# Minibinder designs against a GatB/YqeY domain-containing protein

The target was a GatB/YqeY domain-containing protein from Bacillaceae.

Target sequence: MKTIKDDMITAMKLRDKVKVVALRMLLATFEKERIALKVPELNEDQIITCINREIKAIDQEIEGLVNAGRSTLDQEYQKTVLQAYLPKQLTQEEVVALITEVVGRTSNMGMAMKELTPQLKGKADMKKVSQLVKEAFSK

Starting binder: GPSPPPGRTPAERARALDRLAERLARFMKRARLSPEKQEIILRIARGLLSDPEYRVFMRAFRRHARALQ

This is the structural model for those sequences.
Amino acid sequence: MKTIKDDMITAMKLRDKVKVVALRMLLATFEKERIALKVPELNEDQIITCINREIKAIDQEIEGLVNAGRSTLDQEYQKTVLQAYLPKQLTQEEVVALITEVVGRTSNMGMAMKELTPQLKGKADMKKVSQLVKEAFSK
Amino acid sequence: GPSPPPGRTPAERARALDRLAERLARFMKRARLSPEKQEIILRIARGLLSDPEYRVFMRAFRRHARALQ
């Protein structure tokens, strides 16, 4: 919360308008959620939920821009800005390495997911991971 | 403009892909993976990387794999 406000002020000073919009919208989402839940402050899980909600909204905007043949560069940037406030996310490369090494030493999807879930939950998109692992074992 | 970095520069990403490629080549050698398992692993990498990133990754992977022979 406080760090996000400080980062928004910094972005304003740097004239990073795209980042300012993303952070302003996130703070508005936090306030709306706080009021809806009737709590004085959001806890970590609630903050993560709000951040992911904003990312989903940006993803929907990206889809619309793609369909319209327009640039998505600003929206892609906004997504990375918001992702920085989530618990440390694994990079694509780290996710690839973990999945591939587990798949390499396991014989089926169930065993692979049993090993992967504790390492990836909260740090990567588990729907995408599950899909890729399923496809890997089904050929 | 002088915005905060959105993630990584192209050079930083290329280095990360090279490190991934080396890591996978070493893993495949140590684990003596069957050709089928190697193909599965490369398909997963293709699913997670963009087409340009996969091309960079595969070039590095082939280089590292040759170096380990």
């Amino acid at each position: 919360m406080k760090t996000i406000k400080d980062d928004m002020i910094t972005a304003m000073k740097l004239r990073d308008k795209v980042k300012v919009v993303a952070l302003r919208m996130l703070l508005a989402t936090f306030e709306k959620e706080r009021i809806a839940l009737k709590v004085p402050e959001l806890n970590e899980d609630q903050i993560i939920t709000c951040i992911n909600r904003e990312i989903k909204a940006i993803d929907q905007e990206i889809e619309g821009l793609v369909n319209a043949g327009r640039s998505t560069l600003d929206q892609e940037y906004q997504k990375t800005v918001l992702q920085a406030y989530l618990p440390k996310q694994l990079t694509q490369e780290e996710v690839v390495a973990l999945i591939t090494e587990v798949v390499g030493r396991t014989s089926n999807m169930g065993m692979a997911m049993k090993e992967l879930t504790p390492q990836l939950k909260g740090k990567a998109d588990m729907k995408k991971v599950s899909q890729l692992v399923k496809e890997a074992f089904s050929k | 403009g002088p915005s905060p970095p959105p993630g990584r520069t192209p050079a930083e990403r290329a280095r990360a892909l090279d490190r991934l490629a080396e890591r996978l080549a070493r893993f495949m050698k140590r684990a003596r993976l069957s050709p089928e398992k190697q193909e599965i692993i490369l398909r997963i990498a293709r699913g997670l990387l963009s087409d340009p990133e996969y091309r960079v990754f595969m070039r590095a992977f082939r280089r590292h794999a040759r170096a380990l022979q």

All structures and binding outcomes here were computed, not measured.

## Design 1

Logged binder changes Ala16 to Lys, Ile44 to Thr and Ala45 to Arg. Predicted affinity: far worse than the start, which remained the incumbent. Ile44 had nestled against target Ile99, Thr100, Val103 and Ala136, while Ala16 met target Glu93 and Ala45 grazed Val96. The variant could not be placed reliably. Polar or bulky charged side chains may have disrupted this packing, though no change was tested alone.

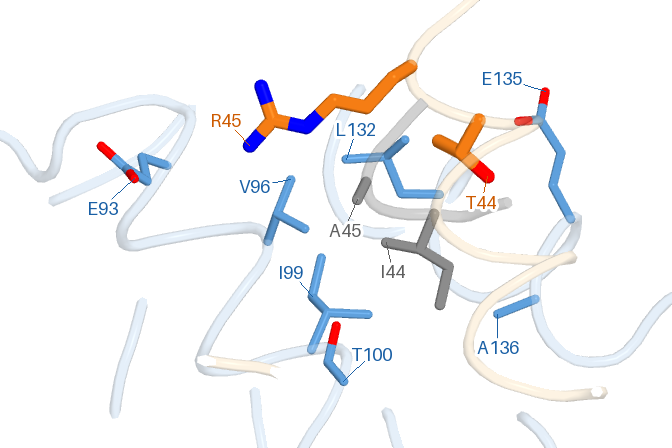
Ile44 to Thr and Ala45 to Arg (old side chains gray, new orange), with target residues including Val96, Ile99, Thr100 and Ala136 in blue. In every panel, a dashed line is a polar contact in that particular model; the text follows the consensus of the predictions, so the two can differ.

## Design 2

The takeaway for Met58 to Leu: predicted binding improved, making this the incumbent. Neither side chain, in the binder's third helix, kept contact with the target, so the contacts did not explain the gain.

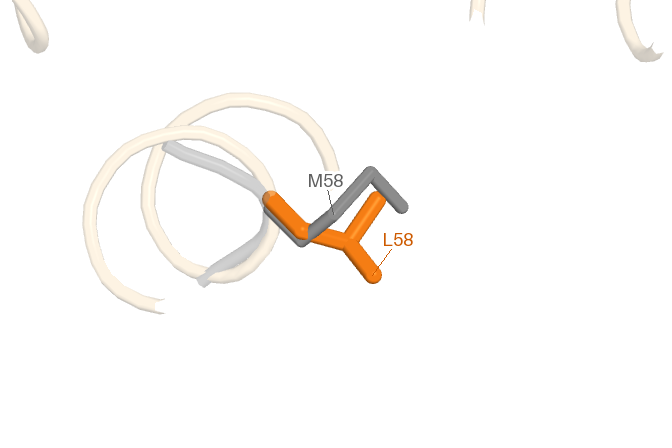
Met58 to Leu, with no target residue close enough to draw.

## Design 3

In terms of modelled binding, Leu17 to Arg with Leu20 to Glu was a large step backward from the incumbent. In the binder's first helix, Leu20 had rested on target Glu93, Val96 and Ala97. Glu20 kept Ala97 but sat beside target Glu94, suggesting that charge repulsion had replaced hydrophobic packing. Binder Arg8 also lost its salt bridge to target Glu93, which position 17 only brushed in either form.

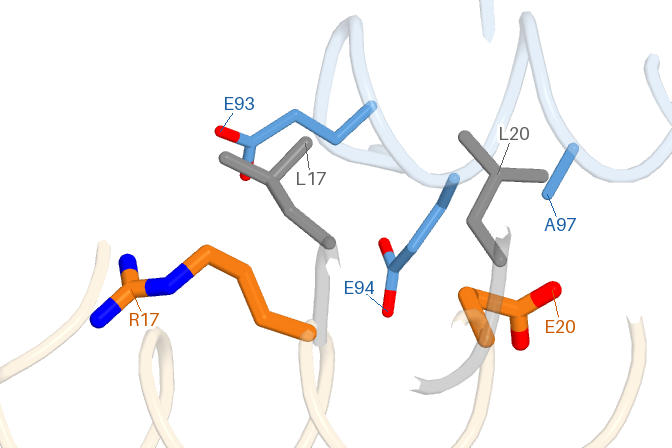
Leu20 to Glu and Leu17 to Arg, with target Glu93, Glu94 and Ala97.

## Design 4

The Leu33 to Val variant looked, in prediction, neither better nor worse than the incumbent, which stayed. The shorter loop side chain no longer reached target Gly104, while binder Arg13 gained polar contacts with target Gln92 and Glu93. The loop contact seemed dispensable, or its loss was offset.

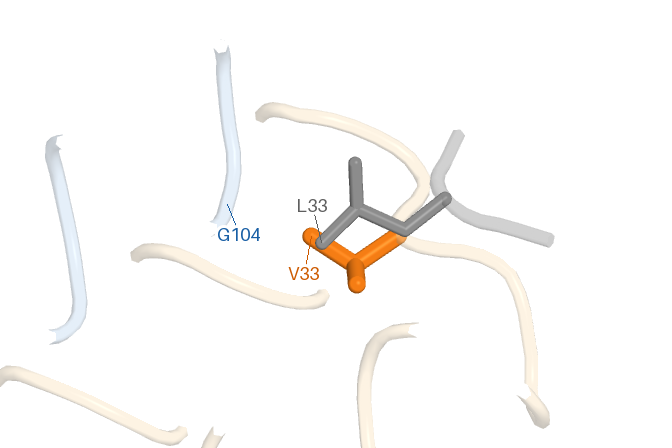
Leu33 to Val, with target Gly104.

## Design 5

Status of Arg23 to Phe with Ile41 to Leu: computed affinity improved over the incumbent, and both were carried forward. Phe23 gave up a salt bridge to target Glu101 but lay against that residue and Ala97. In the binder's second helix, Leu41 kept target Thr100 and added Val103 and Gly104. Leucine's different branching may have fitted this patch better, but the two contributions could not be separated.

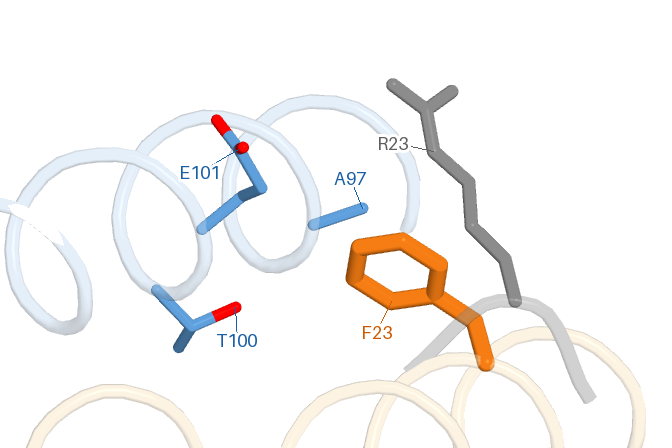
Arg23 to Phe, with target Ala97, Thr100 and Glu101.

## Design 6

The Leu41 to Thr variant was predicted to show much weaker binding than the incumbent. Thr41 hydrogen-bonded to target Thr100, but the packing across Thr100, Val103 and Gly104 disappeared and the binder docked differently. A small polar side chain apparently could not replace leucine's nonpolar surface.

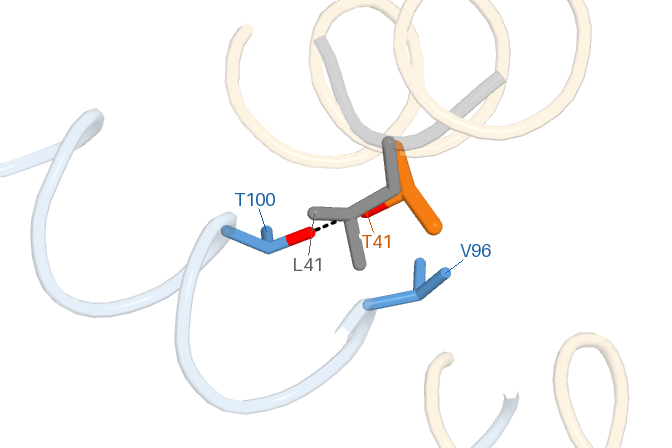
Leu41 to Thr, with target Val96 and Thr100.

## Design 7

Logged Pro4 to Ser and Leu17 to Ala. Expected affinity: far worse than the incumbent's. Position 4 made no lasting contact either way. Ala17 lost leucine's contact with target Glu93, binder Arg8 and Ala16 also let go of that residue, and the binder shifted. Leu17 may have steadied this end of the interface, although an effect of Ser4 was not excluded.

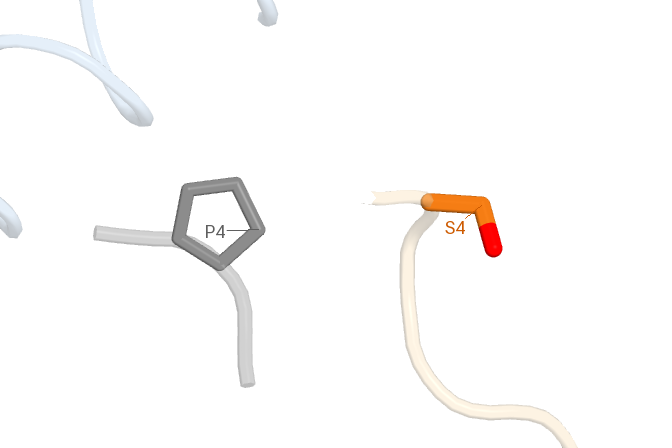
Pro4 to Ser, with no target residue within drawing range.

## Design 8

The takeaway for Phe27 to Trp with Ile44 to Val: modelled binding deteriorated sharply against the incumbent. The bulkier Trp27 retained target Glu101 and Gly104 but lost Arg105. Val44, a carbon smaller, retained target Ile99 and Thr100 but lost Val103 and Ala136. Either loss of fit could have been responsible.

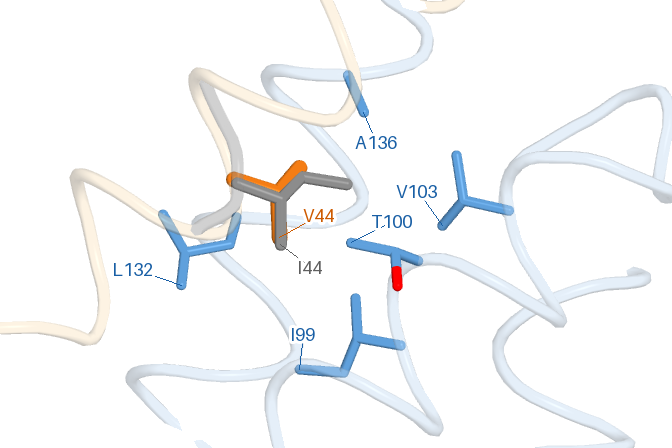
Ile44 to Val, with target Ile99, Thr100, Val103, Leu132 and Ala136.

## Design 9

In terms of predicted binding, Phe27 to Ala was a major step backward from the incumbent. The ring had stretched from the binder's first helix across target Glu101, Gly104 and Arg105, and without it no dependable binding arrangement emerged. Glycine leaves room for a flat ring to approach a helix closely, which probably made Phe27 an anchor.

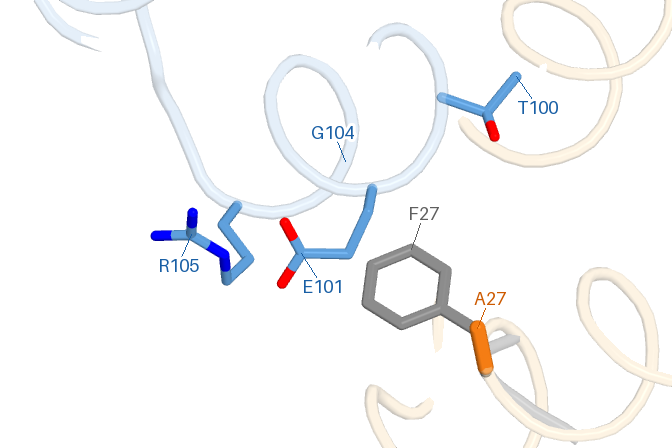
Phe27 to Ala, overlaid on the earlier pose, with target Thr100, Glu101, Gly104 and Arg105.

## Design 10

The variant with Pro2 to Asn and Pro4 to Asn looked about equal to the incumbent in computed binding and was not kept. Pro2 had only skimmed target Thr80, and neither Pro4 nor the asparagines held any contact. Proline's rigidity seemed unnecessary at these tail positions.

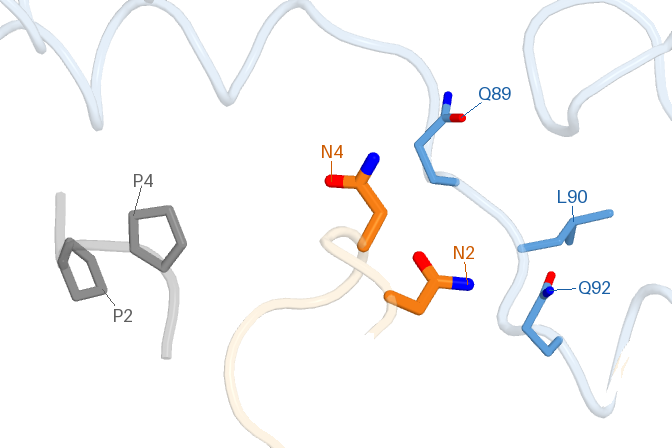
Pro2 to Asn and Pro4 to Asn, with target Gln89, Leu90 and Gln92.

## Design 11

Status of Phe27 to Tyr with Leu49 to Phe: predicted affinity greatly diminished versus the incumbent. Tyr27 kept only target Gly104, losing Glu101 and Arg105. In a binder loop, Phe49 extended leucine's contact with target Val96 to Gln92 and Glu93. The added hydroxyl may have displaced the ring at 27, or Phe49 may have been too bulky.

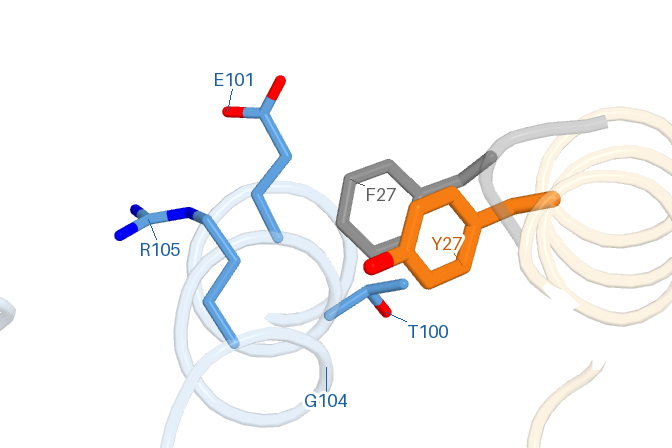
Phe27 to Tyr, with target Thr100, Glu101, Gly104 and Arg105.

## Design 12

The variant combining Pro4 to Ala, Arg8 to Val and Leu20 to Ser was expected to bind far more weakly than the incumbent. Position 4 stayed free. Val8 could not keep the salt bridge to target Glu93, and Ser20 left target Glu93, Val96 and Ala97 for Thr100 and Val103 as the binder repositioned. Removing a charge pair and a hydrophobic anchor together probably unseated it.

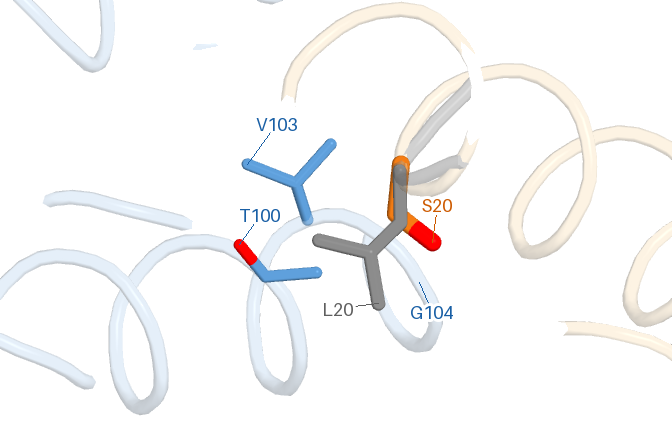
Leu20 to Ser, with target Thr100, Val103 and Gly104.

## Design 13

Logged Phe23 to Arg, Ala31 to Glu and Ile40 to Val. Computed affinity: improved, and all three entered the incumbent. Arg23 restored the salt bridge to target Glu101 while still touching Ala97. Val40 met target Ala136 as isoleucine had, and position 31 stayed off the interface. The charge pair plausibly helped, but it was not isolated, and design 5 had advanced while removing it.

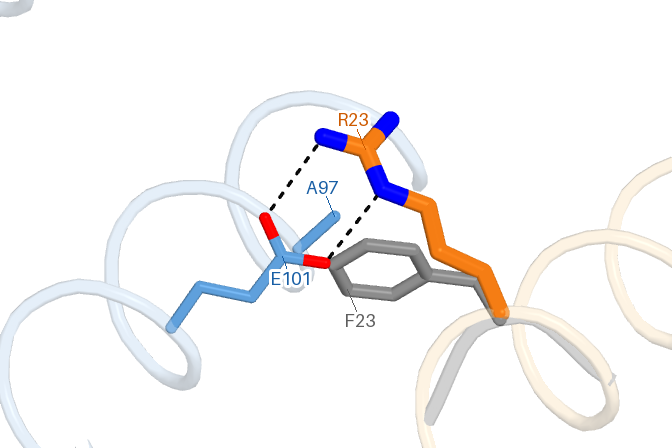
Phe23 to Arg, with target Ala97 and Glu101.

## Design 14

The takeaway for Pro2 to Asn: predicted binding held steady, and the incumbent stood. Neither tail residue engaged the target. Binder Leu33 picked up contact with target Gly104, without evident benefit.

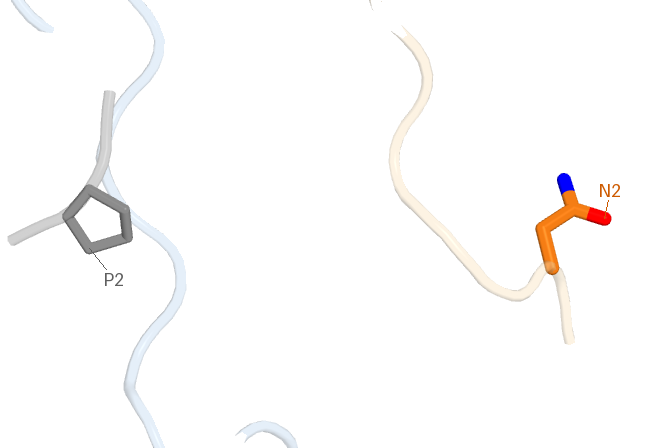
Pro2 to Asn, with no target residue near enough to show.

## Design 15

In terms of modelled binding, Leu41 to Met with Leu48 to Phe fell far behind the incumbent. Met41 lost target Val103. Phe48, in the same helix, kept the backbone hydrogen bond to target Gln92 and contact with Val96 and Leu132, adding Val95, Ile99, Lys128 and Val129. However, binder Phe27 lost target Gly104 and Arg105. Extra bulk at one end may have loosened the other, though Met41 could also have been the cause.

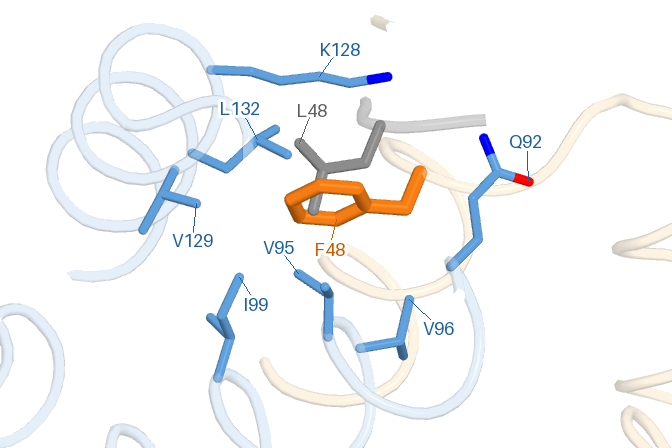
Leu48 to Phe, with target residues including Gln92, Val96, Ile99 and Leu132.

## Design 16

The Pro5 to Ser variant looked like neither a better nor a worse predicted binder than the incumbent and was set aside. Both residues lacked a stable target contact, consistent with a tolerant tail position.

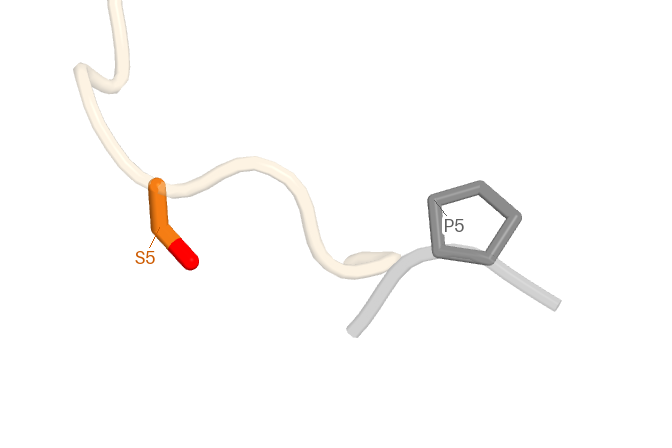
Pro5 to Ser, with no target residue close enough to appear.

## Design 17

Status of Gly1 to His: expected affinity was retained, and the incumbent stayed. Adding a side chain at the binder's free end created no persistent contact.

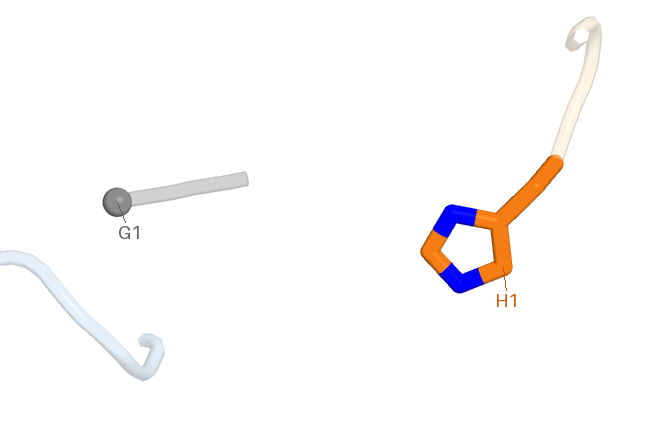
Gly1 to His, with no target residue in drawing range.

## What the predictions favored

The best was design 13, predicted to bind far better than the start. It carried Ala31 to Glu, Ile40 to Val, Ile41 to Leu and Met58 to Leu, with Arg23 restored.

Final binder: GPSPPPGRTPAERARALDRLAERLARFMKRERLSPEKQEVLLRIARGLLSDPEYRVFLRAFRRHARALQ

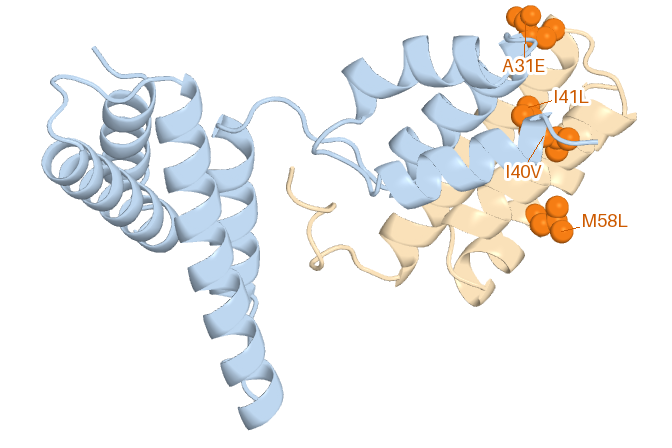
The final complex, with the target pale blue, the binder pale orange and side chains differing from the start as orange spheres.

The predictions favored closely fitted nonpolar side chains along the target helix from Gln92 to Arg105. Single changes gave the firmest evidence, supporting binder Phe27 over target Gly104 and binder Leu41 against target Thr100 and Val103. Combined changes also suggested keeping binder Leu17, Leu20, Ile44 and Leu48. Around this core, binder Arg8 and Arg23 paired with target Glu93 and Glu101, although position 23 also accommodated Phe.

The clearest things to avoid in the binder were Ala at 27 and Thr at 41. Polar residues at 20, smaller ones at 44, larger rings at 27 and Phe at 48 or 49 also appeared in much poorer designs, though always alongside other changes. Changes confined to the binder's first five residues made little predicted difference.